Substitutions in a minibinder against YtxJ

The target is the bacillithiol system protein YtxJ from Bacillales.

Target sequence: MKKIHSIDQFKELASSEESFFFLKHSLTCPISAAAYQEFEGFVNNGNAKGYYLAVQDSRELSSHIAETFNVRHESPQAFFIQNGKPVWHASHSKISEESLQSQL

Starting binder sequence: NNESLEELIRRMIRAIIIYIRAKIEFLRKLEKLGDDESKEAKEIREDILEDMEQLRRNFREDIEEIIRKMKELLQ

Structure prediction before any mutation:
Amino acid sequence: MKKIHSIDQFKELASSEESFFFLKHSLTCPISAAAYQEFEGFVNNGNAKGYYLAVQDSRELSSHIAETFNVRHESPQAFFIQNGKPVWHASHSKISEESLQSQL
Amino acid sequence: NNESLEELIRRMIRAIIIYIRAKIEFLRKLEKLGDDESKEAKEIREDILEDMEQLRRNFREDIEEIIRKMKELLQ
């Protein structure tokens, strides 16, 4: 699972990948740590590409995503992105291997 | 889905435990920062406070959903 830092990296990802999952992870939040483990487990099953940011390391990108997708920022928050558009998102305990798998 | 009453009770207990544990961890992190006025400490403090507000909001929403489903089962 690959970490993304900048808006440019995210834009390249959105243009080069037909679909992918993306996680906003907070380094200070234990609920985000639990969601990270679920997300990592799902990606390691090999069914989909997954990427993440840490809010503390990438505040500009985190804000950019909220503004561009018109989705209130939360952490943890996961997206399923198809052709550069968010087709699904979930936050907190709703992020699970089961909910991620159901997007496929 | 059609969760049983037992499953809903278990979800409520789990939600409460997660909330309490996360809140305790946030309070410990705030205590460790103390009155550090550095730029880094201020940013971390603001992140923790924002995460705590989201924790409270999501906990309330989870509990309200569980209670609504319980009422549907019990009519």
């Amino acid at each position: 699972m690959k970490k993304i830092h900048s808006i440019d990296q995210f834009k390249e990802l959105a243009s080069s990948e037909e679909s992918f999952f993306f996680l906003k992870h907070s380094l200070t939040c234990p609920i985000s740590a639990a969601a990270y483990q679920e997300f990592e487990g799902f990606v390691n099953n090999g069914n989909a590409k997954g990427y993440y940011l840490a809010v503390q390391d990438s505040r500009e990108l985190s804000s950019h995503i909220a503004e561009t997708f018109n989705v209130r920022h939360e952490s943890p928050q996961a997206f399923f992105i198809q052709n550069g558009k968010p087709v699904w998102h979930a936050s907190h305990s709703k992020i699970s291997e089961e909910s991620l798998q159901s997007q496929l | 889905n059609n969760e049983s009453l037992e499953e809903l009770i278990r979800r409520m207990i789990r939600a409460i435990i997660i909330y309490i544990r996360a809140k305790i961890e946030f309070l410990r992190k705030l205590e460790k920062l103390g009155d550090d006025e550095s730029k880094e400490a201020k940013e971390i403090r603001e992140d923790i406070l924002e995460d705590m507000e989201q924790l409270r909001r999501n906990f309330r929403e989870d509990i309200e959903e569980i209670i609504r489903k319980m009422k549907e089962l019990l009519q």

All structures and binding effects described here are computed, and none has been measured.

The first variant puts K29T, I48N and Q54T into the starting binder, the initial template. Binder Lys29 grazes target Thr28, and binder Ile48 rests against it. Binder Gln54 touches target Glu74 and hydrogen-bonds to target His92 and the Ser75 backbone. Do these substitutions weaken predicted binding?

Result: Yes, they do, so the template stays. The variant cannot be placed reliably on the target. Shortening residue 54 and making residue 48 polar may both contribute.

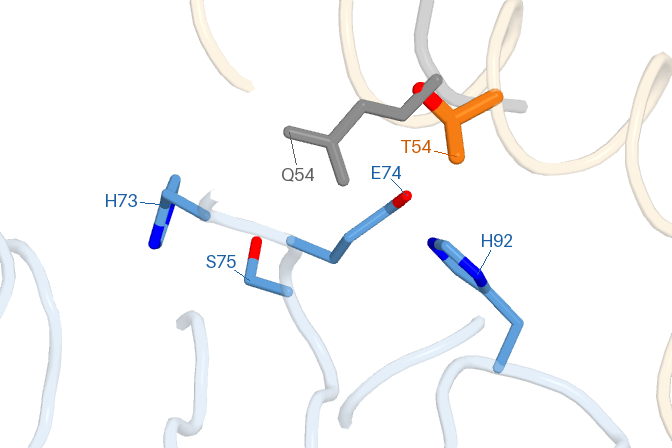
Binder Q54T beside target Glu74, Ser75 and His92, with the old side chain gray, the new one orange and target residues blue. The close-ups each come from a single predicted structure, whose polar contacts are dashed; some don't hold up in repeat predictions, and the text doesn't count them.

Binder Glu25 and Glu43 only brush target Pro30 and Arg59, respectively. True or false: a variant with E25I and E43Q would outperform the template in modelled binding.

Result: True, by a wide margin, and it becomes the template. Binder Ile25 now sits against target Pro30, and binder Gln43 against target Arg59. Nonpolar isoleucine plausibly suits the proline ring better than a carboxylate does, though neither substitution is tested alone.

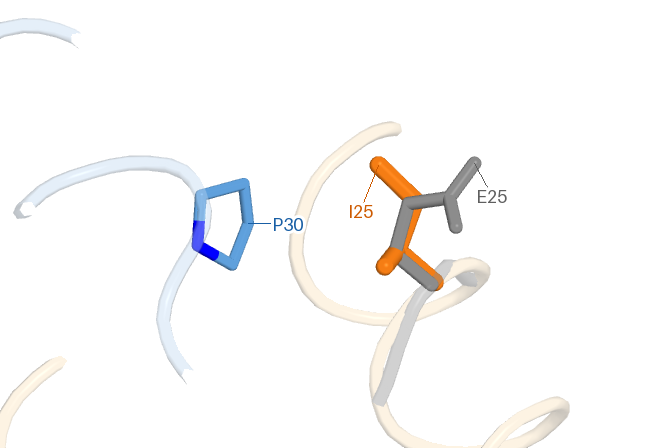
Binder E25I beside target Pro30.

Binder Ala22 touches target Ile31, binder Gln43 meets target Arg59, and binder Asn58 hydrogen-bonds to target Glu74 and His92. Are A22S, Q43E and N58Q likely to make the binder stickier?

Result: No, it is predicted to be much less sticky, with no dependable binding position. Serine may suit a nonpolar contact poorly, and the longer Gln58 in the binder may overshoot its partners.

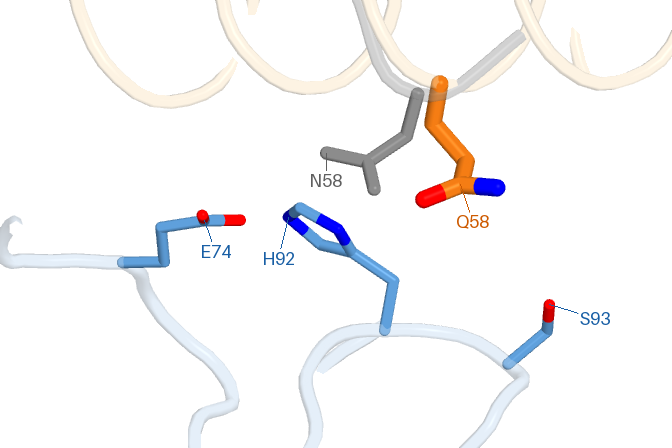
Binder N58Q beside target Glu74, His92 and Ser93.

Binder Gln54 contacts target Glu74 and Ser75, binder Arg57 lies against the like-charged target Arg72, and binder Asn58 bonds to target Glu74 and His92. With Q54Y, R57Y and N58D, does the binder become less sticky?

Result: Yes, far less sticky in the prediction, and its placement is uncertain. Binder Asp58 would put a negative charge near target Glu74, perhaps outweighing any relief from separating the arginines.

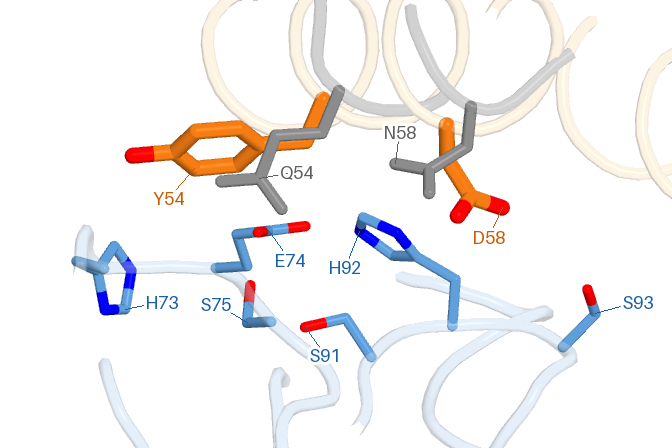
Binder N58D and Q54Y near target His73, Glu74 and His92.

Binder Gln43 touches target Arg59, while binder Asp47 forms a salt bridge with that arginine and a hydrogen bond with target Gln56. Do Q43E and D47N weaken binding?

Result: Yes, predicted binding falls sharply, and no trustworthy complex emerges. Neutral asparagine cannot keep the salt bridge, and an acid one helical turn away apparently does not compensate.

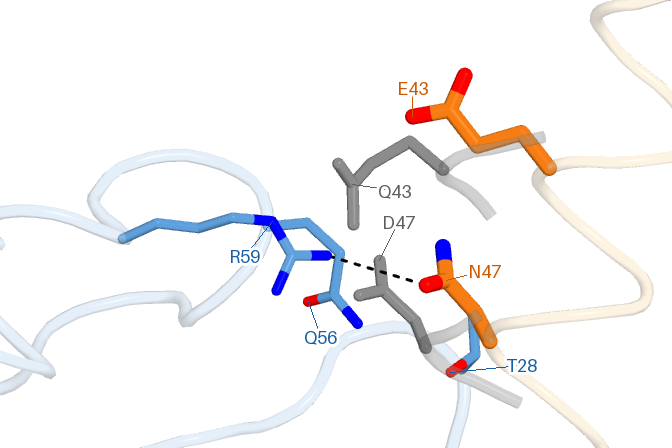
Binder D47N and Q43E near target Gln56 and Arg59.

Binder Ala15 has no lasting target contact, binder Phe26 covers target Cys29 and Pro30, and binder Gln43 meets target Arg59. True or false: a variant with A15V, F26M and Q43E would outperform the template.

Result: False, the two roughly tie in computed binding, so the template stays. Binder Val15 remains off the interface, binder Met26 keeps the contact with target Pro30, and binder Glu43 only skims target Arg59. Binder Lys29 gains a hydrogen bond to the target Thr28 backbone, possibly offsetting the lost contacts.

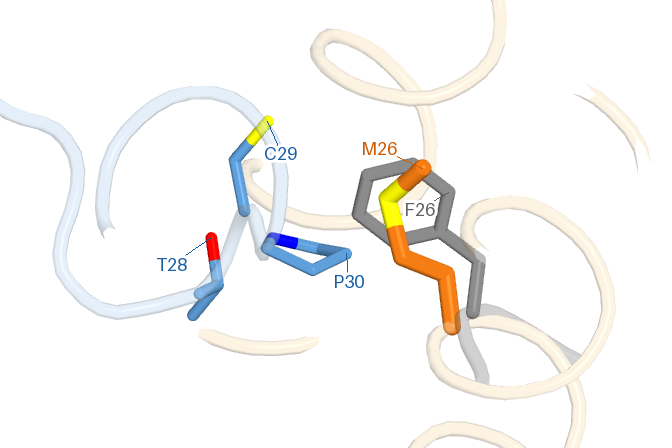
Binder F26M beside target Thr28, Cys29 and Pro30.

Binder Glu3 lies in a loop with no steady partner, binder Gln43 meets target Arg59, and binder Gln54 contacts target Glu74 and Ser75. Are E3M, Q43E and Q54M likely to make the binder stickier?

Result: No, it is expected to be less sticky. Binder Met3 finds no partner, and binder Glu43 hardly reaches target Arg59. Binder Met54 still touches target Glu74 but lacks the hydrogen bond to the target Ser75 backbone, which may be part of the cost.

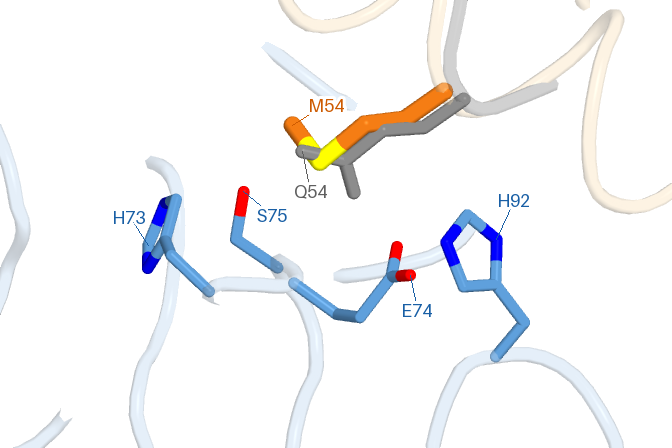
Binder Q54M beside target Glu74 and Ser75.

Binder Asp47 engages target Gln56 and Arg59, binder Gln54 contacts target Glu74 and Ser75, and binder Asp62 grazes target Ser93. With D47Q, Q54T and D62T, does the binder become less sticky?

Result: Yes, much less sticky as modelled, with no settled position on the target. Losing the salt bridge to target Arg59 is again a plausible contributor.

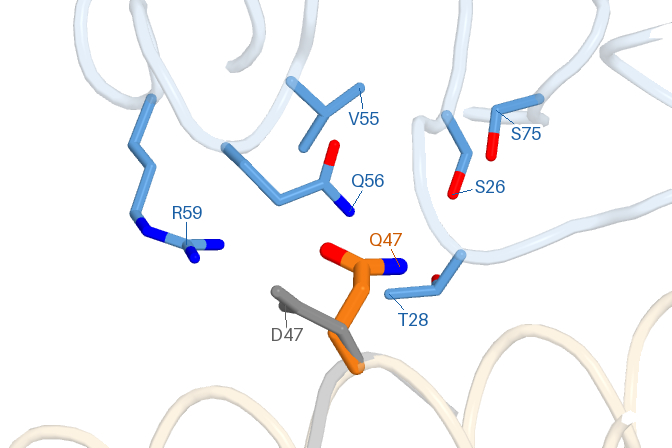
Binder D47Q, with the variant laid onto the template's pose, near target Gln56 and Arg59.

Binder Phe26 covers target Cys29 and Pro30, and binder Asp47 pairs with target Arg59. Binder Asp51 hydrogen-bonds to target Ser26, Thr28 and Ser75. Do F26Q, D47P and D51L weaken binding?

Result: Yes, predicted binding is far weaker, and the complex is unresolved. Leucine cannot make those hydrogen bonds, while proline removes a charge and may distort the binder's second helix.

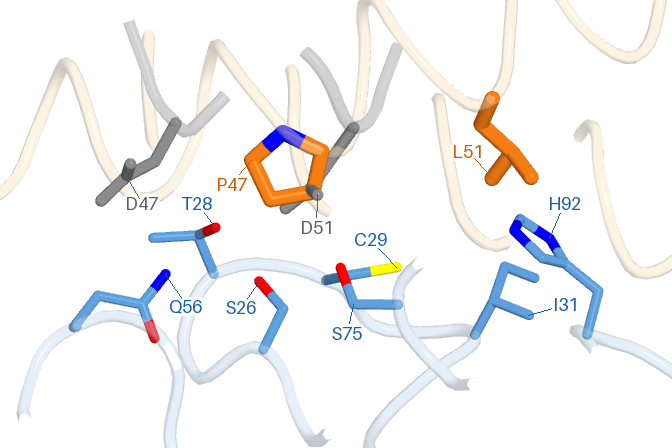
Binder D51L and D47P, with the variant laid onto the template's pose, near target Ser26, Thr28, Gln56 and Ser75.

Binder Glu37, in a loop, has no steady target contact. Binder Gln43 meets target Arg59, and binder Gln54 meets target Glu74 and Ser75. True or false: a variant with E37Q, Q43E and Q54I would outperform the template.

Result: False, it is predicted to underperform badly. Without a reliable complex, contacts cannot show which substitution is responsible.

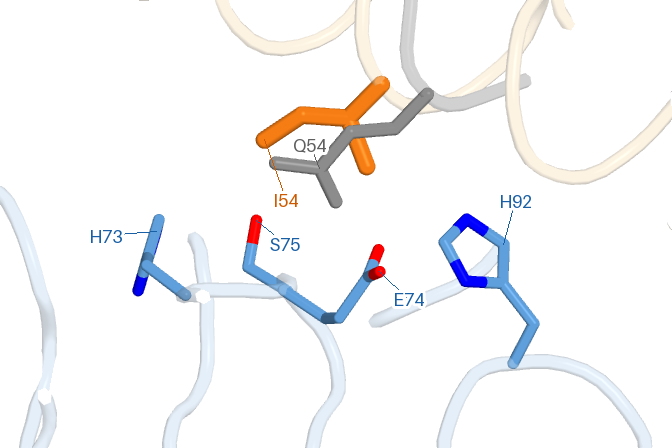
Binder Q54I beside target Glu74, Ser75 and His92.

Binder Phe26 covers target Cys29 and Pro30, binder Gln54 contacts target Glu74 and Ser75, and binder Leu55 leans on target Ile31. Are F26M, Q54I and L55N likely to make the binder stickier?

Result: Yes, it is predicted to be far stickier and becomes the template. Binder Met26 touches target Pro30. Binder Ile54 and Asn55 touch target Glu74 and Ile31, respectively, and both reach target His92. Binder Ile18 and Ala22 gain contacts with target Ile31 and Pro30, respectively, and binder Asn58 gains a hydrogen bond to target Ser91. This suggests a closer overall fit. Since Q54I also appears in the previous variant, its effect may depend on its companions.

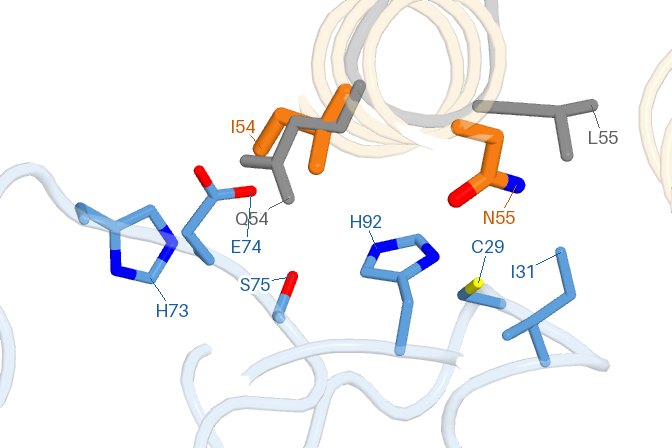
Binder Q54I and L55N near target Ile31, Glu74 and His92.

Binder Lys29 brushes target Leu27 and Thr28, and binder Gln43 rests on target Arg59. With K29Q and Q43E, does the binder become less sticky?

Result: Yes, far less sticky by computation. Binder Gln29 only grazes target Thr28, binder Glu43 has no steady contact, and binder Asp62 loses a hydrogen bond to target Ser93. That distant loss hints that the whole binder shifts.

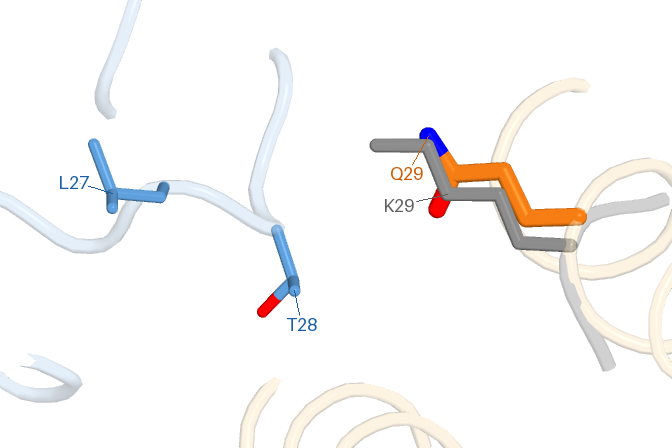
Binder K29Q beside target Leu27 and Thr28.

Binder Met26 touches target Pro30, and binder Glu50 skims target His73. Binder Asn58 bonds to target Glu74 and Ser91 and lies against target His92. Do M26I, E50Y and N58L weaken binding?

Result: Yes, modelled binding drops steeply, leaving no credible placement. One likely cause is that leucine cannot replace the asparagine's hydrogen bonds.

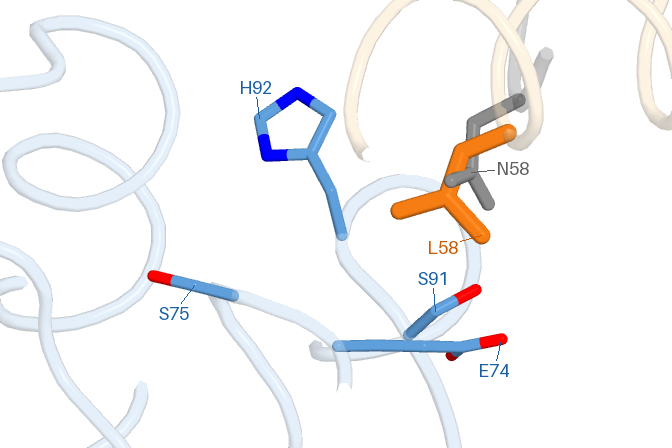
Binder N58L beside target Glu74, Ser91 and His92.

Binder Ala22 nestles against target Pro30 and Ile31, binder Asp51 bonds to target Ser26, Thr28 and Ser75, and binder Asn55 touches target Ile31 and His92. True or false: a variant with A22L, D51Y and N55G would outperform the template.

Result: False, its predicted binding is far poorer and its position uncertain. Leucine and tyrosine may crowd sites that suit small side chains, and glycine may loosen the helix.

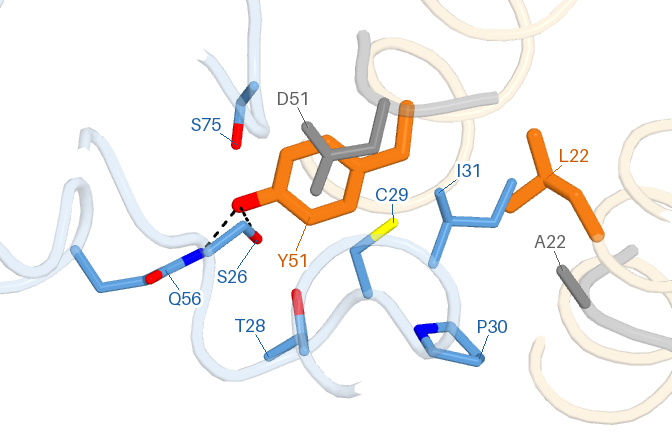
Binder D51Y and A22L near target Ser26, Thr28, Pro30, Ile31 and Ser75.

Binder Lys29 brushes target Leu27 and Thr28, binder Ile54 touches target Glu74 and His92, and binder Glu64 has no steady partner. Are K29M, I54Y and E64A likely to make the binder stickier?

Result: Yes, it is predicted to be stickier and becomes the template. Binder Met29 settles against target Thr28 and binder Tyr54 against target His73 and Glu74, while binder Ala64 stays out of contact. Binder Asn55 trades packing for a hydrogen bond with target His92, and binder Glu65 gains a salt bridge to target Lys94. Binder Asp47 and Arg57 stop pressing against target Gln56 and Arg72, respectively. Methionine's nonpolar chain and tyrosine's broad ring may cover these target loops better, though their shares cannot be separated.

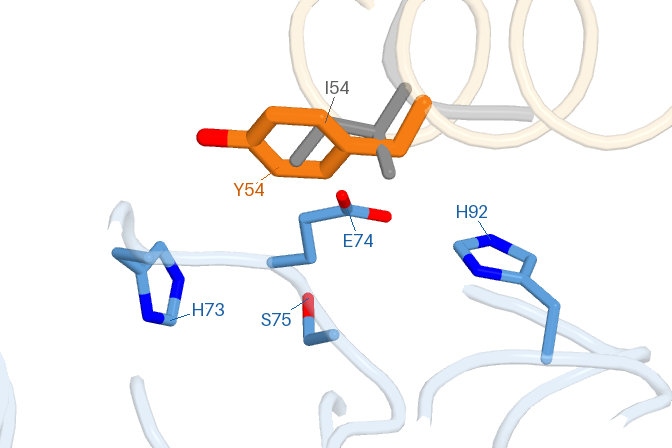
Binder I54Y beside target His73, Glu74 and His92.

Binder Gln43 rests on target Arg59, while binder Asn55 touches target Ile31 and hydrogen-bonds to target His92. With Q43E and N55L, does the binder become less sticky?

Result: Yes, it is expected to be far less sticky, with no well-defined complex. Both substitutions restore starting residues, and leucine's inability to hydrogen-bond to the histidine may matter in this setting.

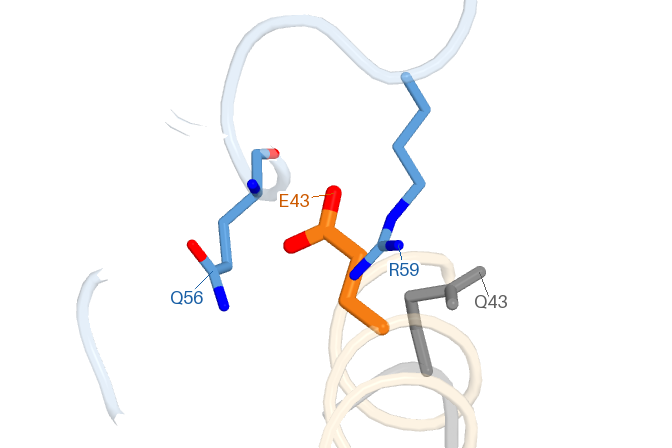
Binder Q43E beside target Gln56 and Arg59.

Binder Asp51 bonds to target Ser26, Thr28 and Ser75, and binder Tyr54 lies along target His73 and Glu74. Do D51A and Y54E weaken binding?

Result: Yes, computed binding is much weaker, and the binder cannot be placed with confidence. Alanine cannot sustain the hydrogen bonds, and the new glutamate may repel target Glu74.

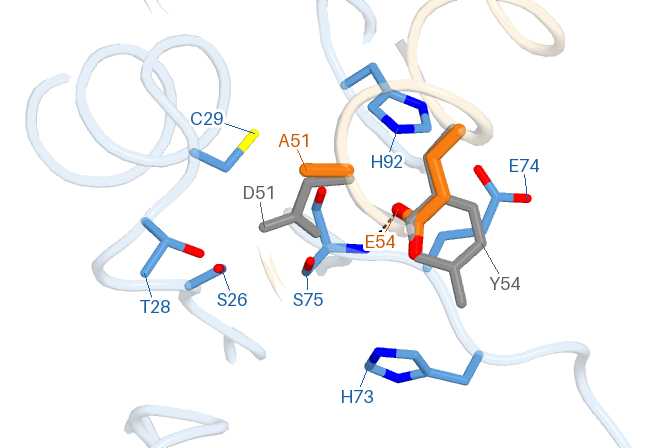
Binder Y54E and D51A near target Ser26, Thr28, His73, Glu74 and Ser75.

The best design carries E25I, F26M, K29M, E43Q, Q54Y, L55N and E64A. Its interface is modelled with confidence, and its predicted binding is far better than the starting binder's.

Final binder sequence: NNESLEELIRRMIRAIIIYIRAKIIMLRMLEKLGDDESKEAKQIREDILEDMEYNRRNFREDIAEIIRKMKELLQ

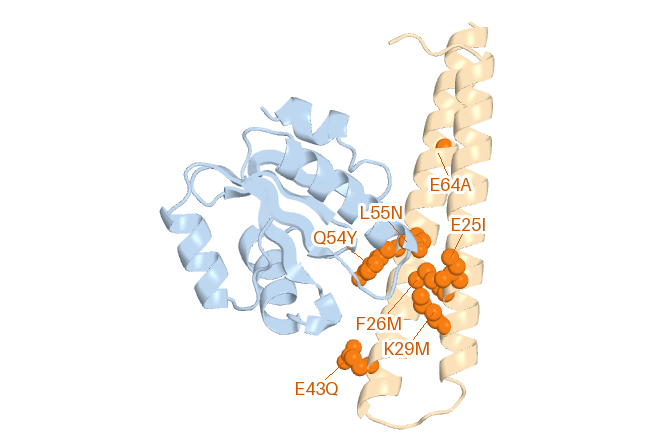
The final complex, with the target pale blue, the binder pale orange and side chains that differ from the start as orange spheres.

The predictions favor a nonpolar face on the binder's first helix, where Ile18, a small Ala22, Ile25, Met26 and Met29 cover the target from Thr28 to Ile31. On the second helix they favor short polar side chains: binder Asp47 for target Gln56 and Arg59, binder Asp51 for target Ser26, Thr28 and Ser75, and binder Asn55 and Asn58 around target His92. Binder Asp62 and Glu65 extend this surface to target Ser93 and Lys94. Binder position 54 does well with isoleucine or tyrosine in designs that also carry Asn55, and neutral Gln43 is generally favored over glutamate, although one variant with glutamate ties.

The predictions disfavor variants that replace binder Asp47, Asp51 or Asn58, enlarge binder Ala22, put an acid beside target Glu74, or bring proline or glycine into the second helix. Every variant combines substitutions, so each of these preferences is an inference.